The target was the C-terminal part of sporulation initiation factor Spo0A from Ruminococcus: MKQKIEVEIVKTLLNLGIAPNTKGYRYLRDSIFICVTSEEKNLSFNKDIYVRIAKEYNTSEASIERAVRHAIKTGWHRHNDDLAELIFMNTLQSTNDVPTNSVFIYTVAEWTRVNMKEKEENGSSD

The starting design was a 63-residue minibinder: MTEDEFDREGLTDIARVLVEYLSLGEQREYIAIIRRNLERGGIAPEYLDHFLAEYRRIYAAHN

Modelled complex:
């Protein structure tokens, strides 16, 4: 289950245009994974997610924020418009607007949870 | 760890995900997507070369 979640996050980030060799990519992957797998309903973006990532990578929350913003912004201009509309249509007023870090992370996490639930219902084979 | 080493490690990790968890058809699809993301991002071409070399190495180890 956790490996399938990670794979789905990787696929989604790549399809959204995120360059996979950047610090922002890794921080996004790990942040989204925390959101998807956490049993806590009300994870605080700054107190829970970024603190965990900052400790894991031995860096500052400010550095994480900047790297994530850069990755999203640069990836947003090259993503598949159909997928971005599918994932963000209920969260953004227009896909011409680059989402904030928290909007991006929470929305992709919600997409991942829904997509994994659908796979469980439709394909429970080995 | 330098920034270069960090970036190369991330690409190796992705190559491993492709080989270990995706079908061959999906591997080919996502290699094309990764190439596009790196090239459009203006990333130095040696990073794409590193990713492809790591993909080939890991693929051979699984076969």
């Amino acid at each position: 289950m956790k490996q399938k979640i990670e794979v789905e996050i990787v696929k989604t980030l790549l399809n959204l245009g995120i360059a996979p060799n950047t610090k922002g990519y890794r921080y996004l992957r790990d942040s989204i994974f925390i959101c998807v797998t956490s049993e806590e309903k009300n994870l605080s973006f700054n107190k829970d997610i970024y603190v965990r990532i900052a400790k894991e990578y031995n860096t500052s929350e400010a550095s994480i924020e900047r790297a994530v913003r850069h990755a999203i912004k640069t990836g947003w201009h090259r993503h598949n418009d159909d997928l971005a509309e599918l994932i963000f249509m209920n969260t953004l007023q227009s896909t011409n607007d680059v989402p904030t870090n928290s909007v991006f992370i929470y929305t992709v996490a919600e997409w991942t949870r829904v997509n994994m639930k659908e796979k469980e219902e439709n394909g429970s084979s080995d | 760890m330098t920034e270069d080493e960090f970036d190369r490690e991330g690409l190796t990790d992705i190559a491993r995900v492709l080989v270990e968890y995706l079908s061959l058809g999906e591997q080919r699809e996502y290699i094309a997507i990764i190439r596009r993301n790196l090239e459009r991002g203006g990333i130095a071409p040696e990073y794409l070369d590193h990713f492809l070399a790591e993909y080939r190495r890991i693929y051979a180890a699984h076969n």

The site ran along a target helix bearing Val7, Val10, Lys11, Leu14 and Asn15, through a loop from Gly17 to Thr22, and onto a helix carrying Lys23, Tyr25 and Arg26. The target's Tyr57 and Arg78 also took part, and the binder met this surface mainly with its first two helices.

All structures and binding changes here were computational predictions, with nothing measured in a laboratory. Each candidate was built on, and compared with, the best design so far, called the template.

The first candidate changed phenylalanine 6 to methionine and isoleucine 33 to threonine. Phe6, in the binder's first helix, had rested against the target's Lys23, Arg26 and Tyr57, and Ile33, in its second, against target Leu14. Predicted affinity was about the same, so neither substitution was kept. Met6 touched only Arg26, while Thr33 still met Leu14. The two effects could have been small or could have cancelled.

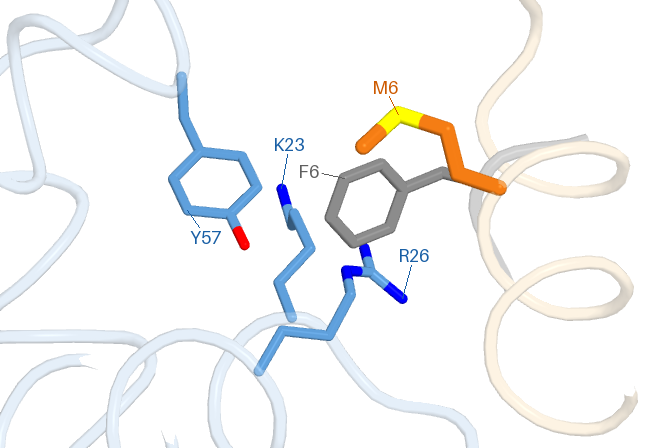
Phenylalanine 6 to methionine, with the old side chain gray, the new one orange, and target Lys23, Arg26 and Tyr57 blue. Dashes in these pictures mark polar contacts in a single prediction; only those that persist from model to model count as bonds in the text.

Next came valine 17 to methionine and arginine 40 to glutamine. Val17 had only grazed target Val7, and Arg40 had lain against target Arg78. Predicted affinity increased, and this became the template. Met17 reached both Val7 and Val10 on the target, while Gln40 hardly met Arg78. Better hydrophobic coverage, less repulsion between positive charges, or both may have helped.

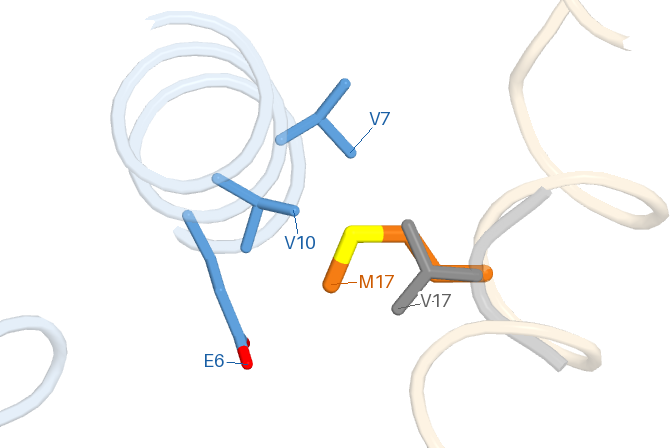
Valine 17 to methionine, beside target Glu6, Val7 and Val10.

Isoleucine 14 to phenylalanine was paired with tyrosine 30 to glutamine. Ile14 had sat against target Pro20 and Tyr25, while Tyr30 had covered target Lys11 and Leu14 and hydrogen-bonded to Asn15. Predicted affinity decreased sharply, and the pair was dropped. The binder could not be placed reliably, so crowding by the new ring and lost hydrophobic cover at position 30 were only possibilities.

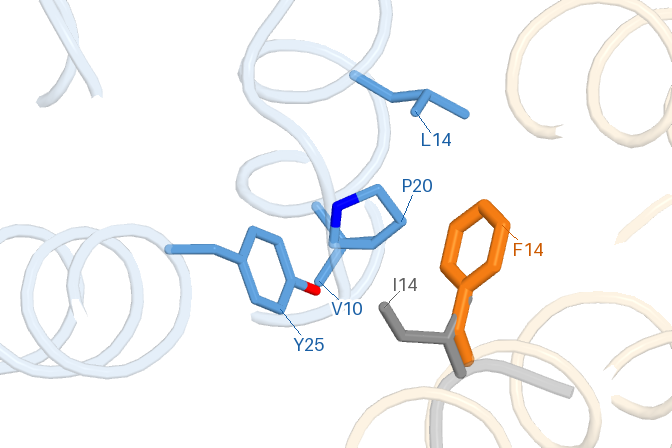
Isoleucine 14 to phenylalanine, with target Val10, Leu14, Pro20 and Tyr25.

Another candidate combined isoleucine 33 to leucine with asparagine 37 to leucine. Ile33 had touched target Leu14, and Asn37 had hydrogen-bonded to the target backbone at Leu14 and Ile18. Predicted affinity held steady, and the template stayed. Both leucines met Leu14, and Leu37 also lay on target Gly17 and Pro20, suggesting that nonpolar contact could replace those hydrogen bonds.

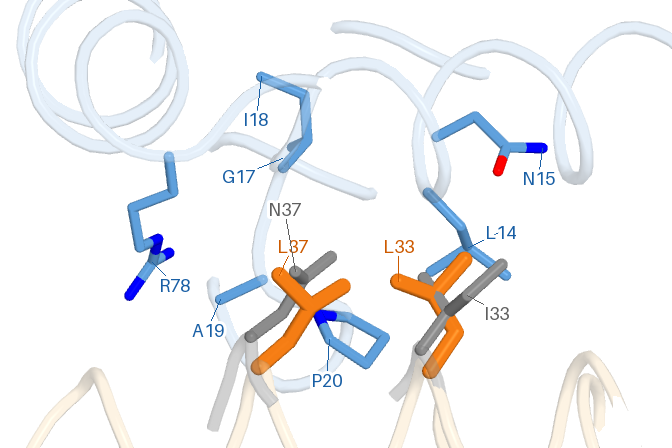
Asparagine 37 to leucine and isoleucine 33 to leucine, near target Leu14, Asn15, Gly17 and Pro20.

Isoleucine 33 to glycine came with glycine 41 to glutamate, altering one residue that leaned on target Leu14 and one that just brushed target Arg78. The result was a decrease in predicted affinity, and neither was retained. Glu41 formed a salt bridge with Arg78, but Gly33 lost hold of the target, and binder Asn37 lost its bonds to the Leu14 and Ile18 backbone. Glycine may have loosened the helix as well as removing contact.

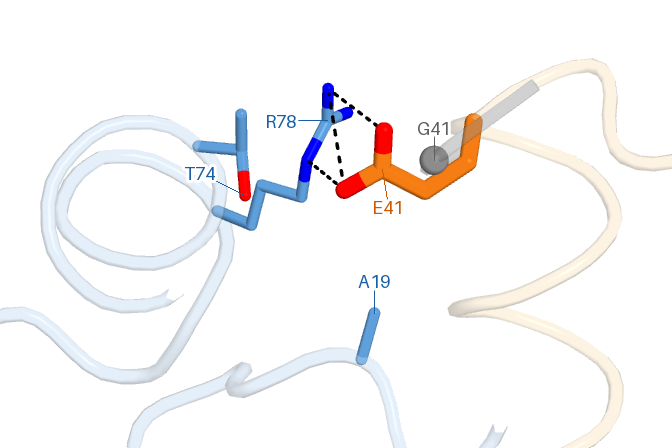
Glycine 41 to glutamate, with target Ala19, Thr74 and Arg78.

Tyrosine 30 to aspartate, made alone, replaced the ring that met target Lys11, Leu14 and Asn15. A large decrease in predicted affinity ruled it out. Asp30 made a salt bridge with Lys11, but the binder shifted and its first helix lost contacts with target Lys23, Arg26 and Tyr57. A short, charged side chain probably made a poor neighbor for hydrophobic Leu14.

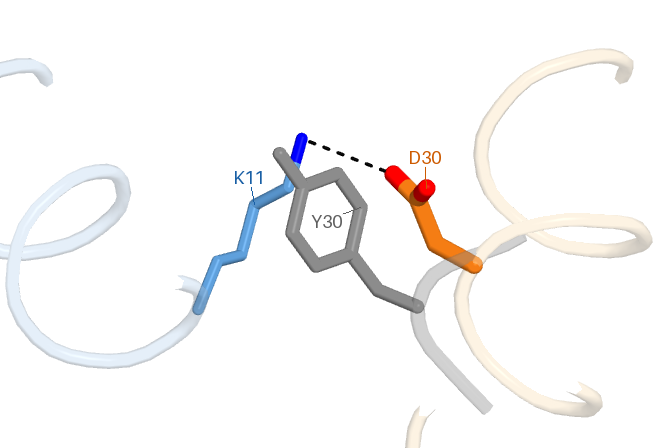
Tyrosine 30 to aspartate near target Lys11, with the old binder laid onto the new pose.

Phenylalanine 6 to methionine then returned by itself, removing the ring from target Lys23, Arg26 and Tyr57. Predicted affinity increased, and the substitution was carried forward. Met6 only skimmed Arg26, whose salt bridge passed from binder Glu9 to binder Asp7. These contacts did not readily explain the gain, though the result hinted that Thr33 had offset it earlier.

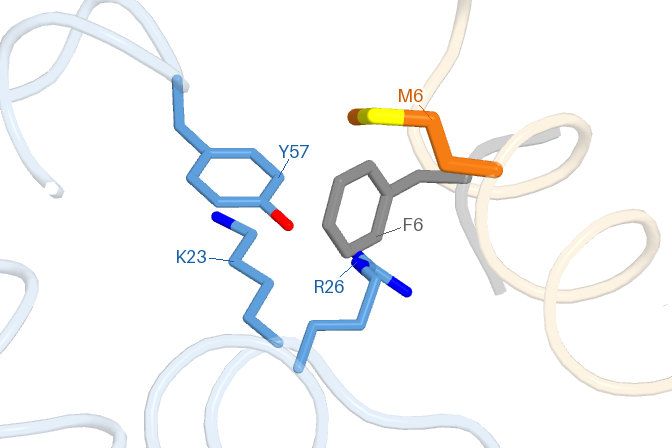
Phenylalanine 6 to methionine, beside target Lys23, Arg26 and Tyr57.

Further along the first helix came aspartate 7 to glycine and glycine 10 to asparagine. Asp7 had touched target Asn21 and paired with Arg26, while Gly10 had no stable contact. With an increase in predicted affinity, this candidate became the template. Gly7 made little contact, but Asn10 lay against target Tyr25 and Arg26, hydrogen-bonding to the latter and to the backbone of Pro20 and Thr22. Binder Glu9 also regained its salt bridge. Filling the space at position 10 plausibly helped, though neither substitution was tested alone.

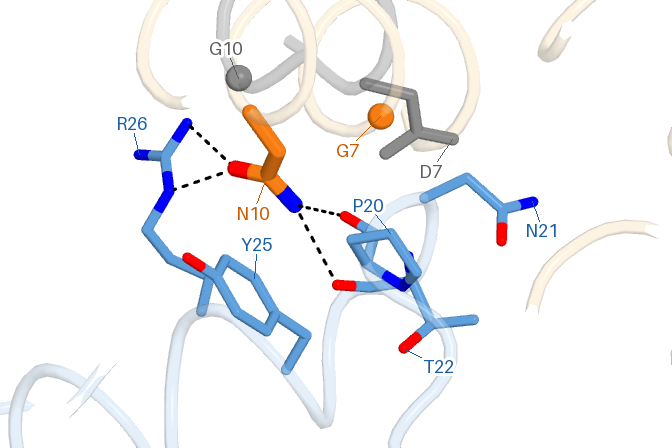
Glycine 10 to asparagine and aspartate 7 to glycine, with target Pro20, Asn21, Thr22, Tyr25 and Arg26.

Tyrosine 30 to glutamate was tried with tyrosine 47 to glutamine. Tyr30 had met target Lys11, Leu14 and Asn15, and Tyr47, in the binder's third helix, had touched target Asn21. Predicted affinity decreased steeply, so the template stood. Gln47 still reached Asn21, but Glu30 kept only Lys11. The resemblance to the aspartate result pointed to position 30 as the likelier cause.

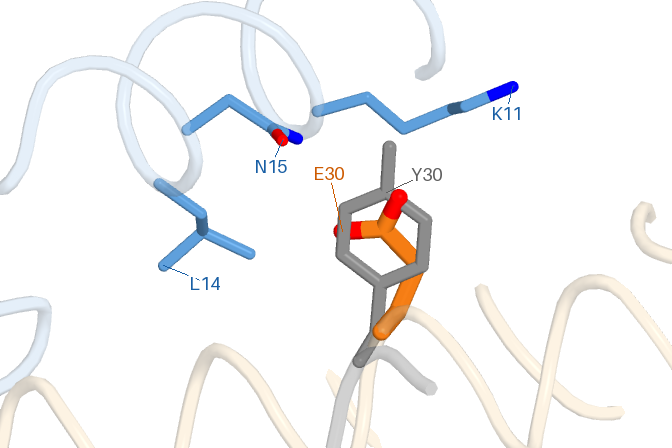
Tyrosine 30 to glutamate, facing target Lys11, Leu14 and Asn15.

The next candidate changed methionine 17 to leucine and asparagine 37 to isoleucine. Met17 had covered target Val7 and Val10, and Asn37 had bonded to the target backbone. There was little change in predicted affinity, and neither was adopted. Leu17 met target Glu6 and Val10, and Ile37 met target Leu14, Gly17 and Ala19, apparently a fair exchange.

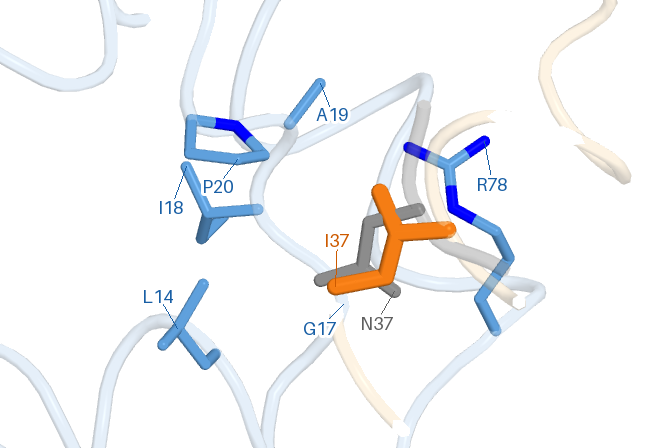
Asparagine 37 to isoleucine, near target Leu14, Gly17, Ile18 and Ala19.

Leucine 11 to isoleucine and isoleucine 33 to valine altered residues resting on target Pro20 and Leu14, respectively. Predicted affinity decreased, and both were discarded. Ile11 touched target Asn21 instead of Pro20, while Val33 stayed on Leu14. Both new side chains branch close to the backbone and may have fitted less snugly, but their effects could not be separated.

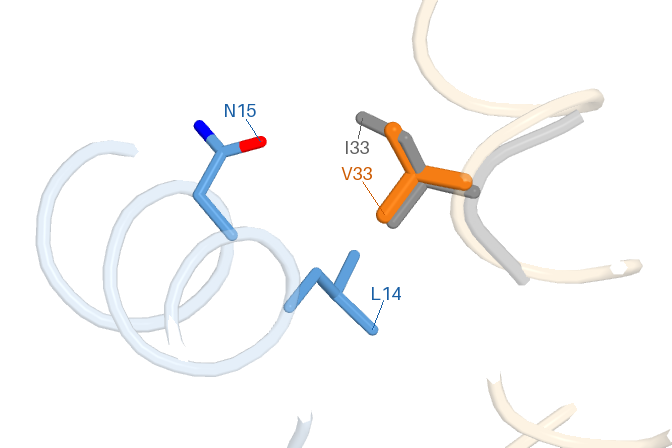
Isoleucine 33 to valine, beside target Leu14 and Asn15.

Isoleucine 34 to valine accompanied asparagine 37 to leucine. Ile34 had pressed on target Leu14, whose backbone bonded to Asn37. The pair left predicted affinity essentially unchanged and was not kept. Val34 still reached Leu14, and Leu37 again lay on target Leu14, Gly17 and Pro20, so the patch probably remained adequately covered.

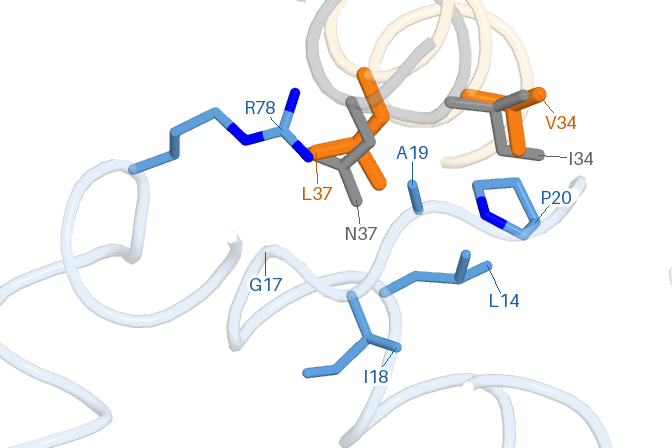
Asparagine 37 to leucine and isoleucine 34 to valine, around target Leu14, Gly17 and Pro20.

Tyrosine 30 to valine was combined with glutamine 40 to glutamate. Tyr30 had contacted target Lys11, Leu14 and Asn15, and Gln40 by now rested on target Arg78. Predicted affinity stayed level, leaving the template in place. Val30 only brushed Lys11 and Leu14, and Glu40 scarcely reached Arg78. Unless Glu40 masked a loss, nonpolar character seemed to matter more at position 30 than the ring itself.

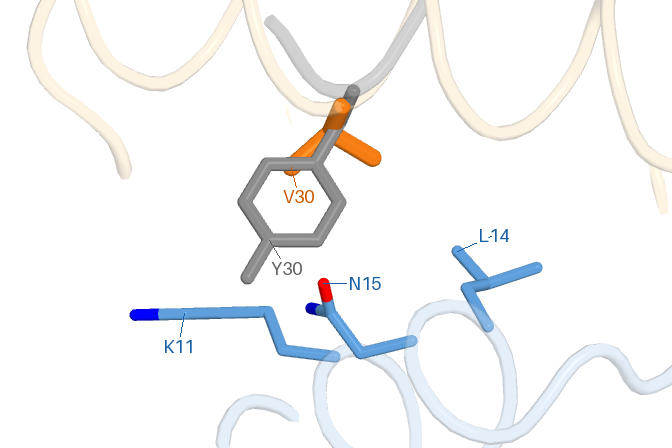
Tyrosine 30 to valine, with target Lys11, Leu14 and Asn15.

Asparagine 10 to leucine replaced the side chain that hydrogen-bonded to target Pro20, Thr22 and Arg26. Predicted affinity hardly moved, and Asn10 was retained. Leu10 lacked those bonds but settled against target Asn21, Tyr25 and Arg26. Occupying this space may therefore have counted for more than any particular bond.

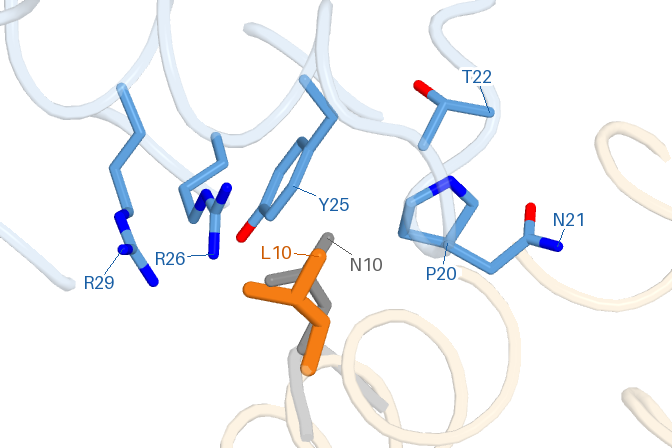
Asparagine 10 to leucine, among target Pro20, Asn21, Thr22, Tyr25 and Arg26.

Asparagine 37 to phenylalanine came with leucine 38 to serine. Asn37 had bonded to the target backbone, and Leu38 had lain on target Pro20 and Asn21. No clear change in predicted affinity followed, and the template remained. Phe37 spread across target Leu14, Gly17 through Pro20, and Arg78, perhaps making up for Ser38, which had no lasting contact.

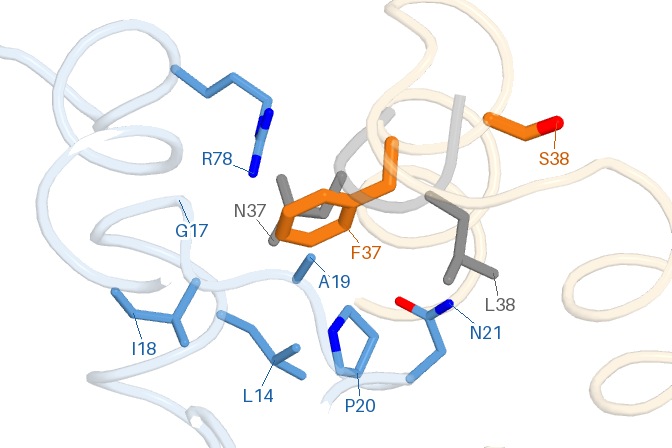
Asparagine 37 to phenylalanine and leucine 38 to serine, along target Leu14, Gly17 through Asn21, and Arg78.

Another pairing was tyrosine 21 to asparagine with asparagine 37 to leucine. Binder Tyr21 had touched target Gln3 and Val7, and Asn37 had bonded to target Leu14 and Ile18. Predicted affinity was similar, so neither went forward. The new asparagine hydrogen-bonded to Gln3 and still met Val7, while Leu37 repeated its nonpolar contacts. A ring at binder position 21 appeared dispensable.

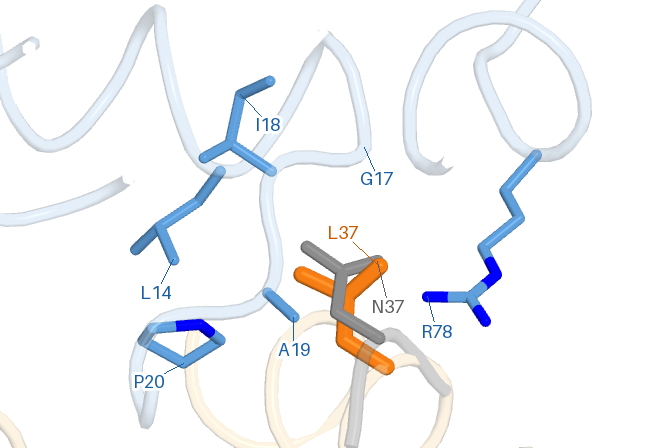
Asparagine 37 to leucine, near target Leu14, Gly17, Ile18 and Pro20.

Asparagine 37 to isoleucine was also made alone, replacing the amide bonded to the backbone of target Leu14 and Ile18. Predicted affinity was again about equal, and Asn37 stayed. Ile37 sat against target Leu14, Gly17 and Ala19, the most direct sign that hydrophobic contact could serve as well as hydrogen bonding here.

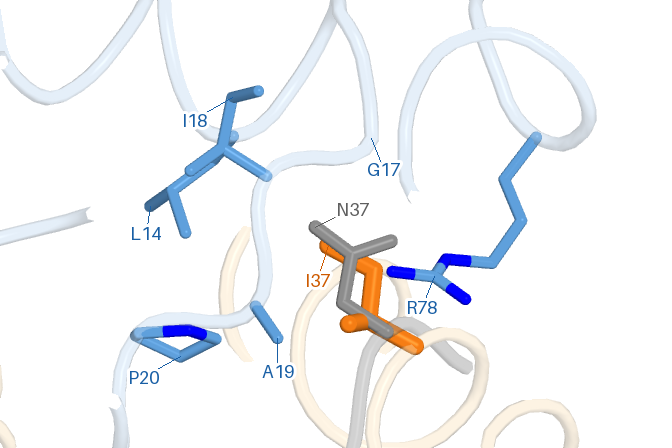
Asparagine 37 to isoleucine, with target Leu14, Gly17, Ile18 and Ala19.

Glutamine 40 to tyrosine changed a residue lying against target Arg78. It made no appreciable difference to predicted affinity and was not adopted. Tyr40 met the same arginine and found no new partner, which may be why the larger side chain added nothing.

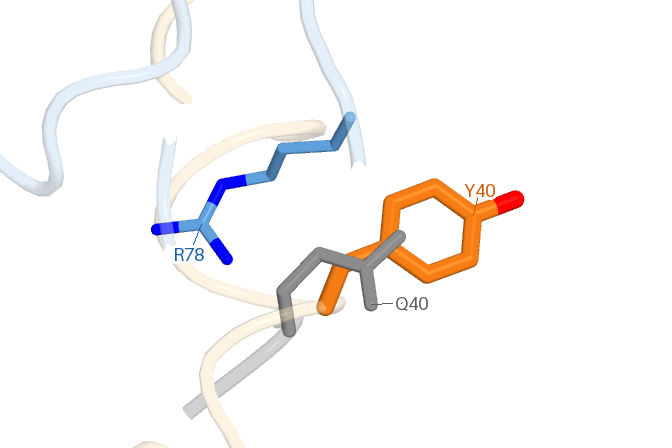
Glutamine 40 to tyrosine, beside target Arg78.

Glutamate 26 to aspartate shortened a second-helix side chain that had formed a salt bridge with target Lys11. Predicted affinity remained much the same, and Glu26 was kept. Asp26 no longer held any consistent contact. The bridge was probably worth little, as is common for charge pairs exposed to water.

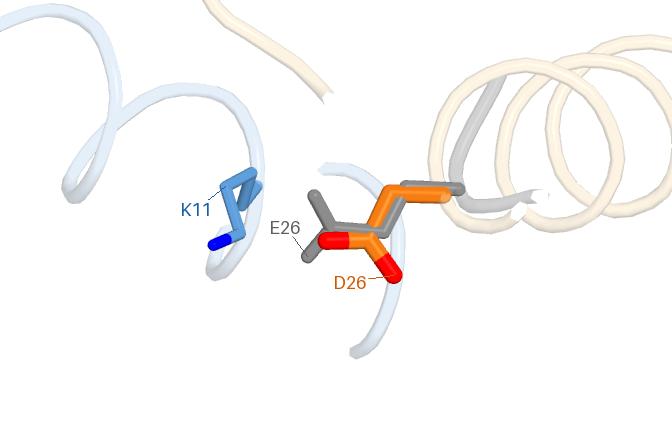
Glutamate 26 to aspartate, beside target Lys11.

The best design overall carried phenylalanine 6 to methionine, aspartate 7 to glycine, glycine 10 to asparagine, valine 17 to methionine and arginine 40 to glutamine. Its predicted affinity was far higher than that of the start, and its interface was modelled with confidence, with Met6 now lying against target Lys23, Arg26 and Tyr57.

Its sequence was: MTEDEMGRENLTDIARMLVEYLSLGEQREYIAIIRRNLEQGGIAPEYLDHFLAEYRRIYAAHN

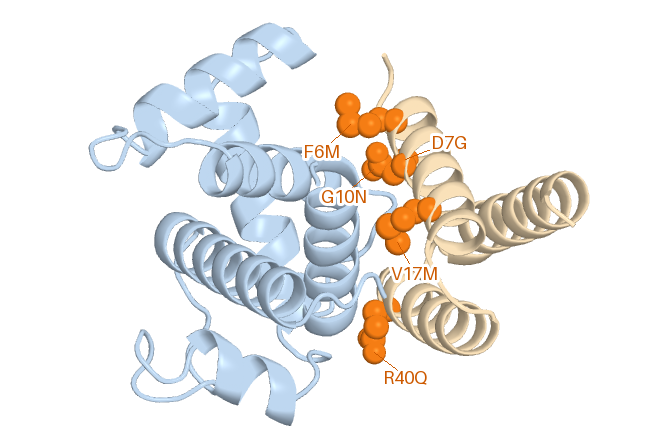
The final complex, with the target pale blue, the binder pale orange, and side chains that differ from the start as orange spheres.

The predictions favored a binder that covered the target's Val7, Val10, Leu14 and Pro20 with nonpolar side chains. On the binder's first helix, that meant Leu11, Ile14 and methionine or leucine at 17. Methionine was preferred to phenylalanine at 6, and, alongside Gly7, either asparagine or leucine at 10 filled the space by target Tyr25 and Arg26.

On the binder's second helix, they favored tyrosine at 30, with valine apparently tolerated, and aliphatic side chains at 33 and 34 over target Leu14. Position 37 could offer either hydrogen bonds or hydrophobic contact, and positions 21, 26 and 40 allowed some variety, although arginine at 40 may have been a liability. The clearest thing to avoid was an acidic residue at 30. Glutamine there, phenylalanine at 14, isoleucine at 11 and glycine or valine at 33 also warranted caution, though each was seen only alongside another substitution.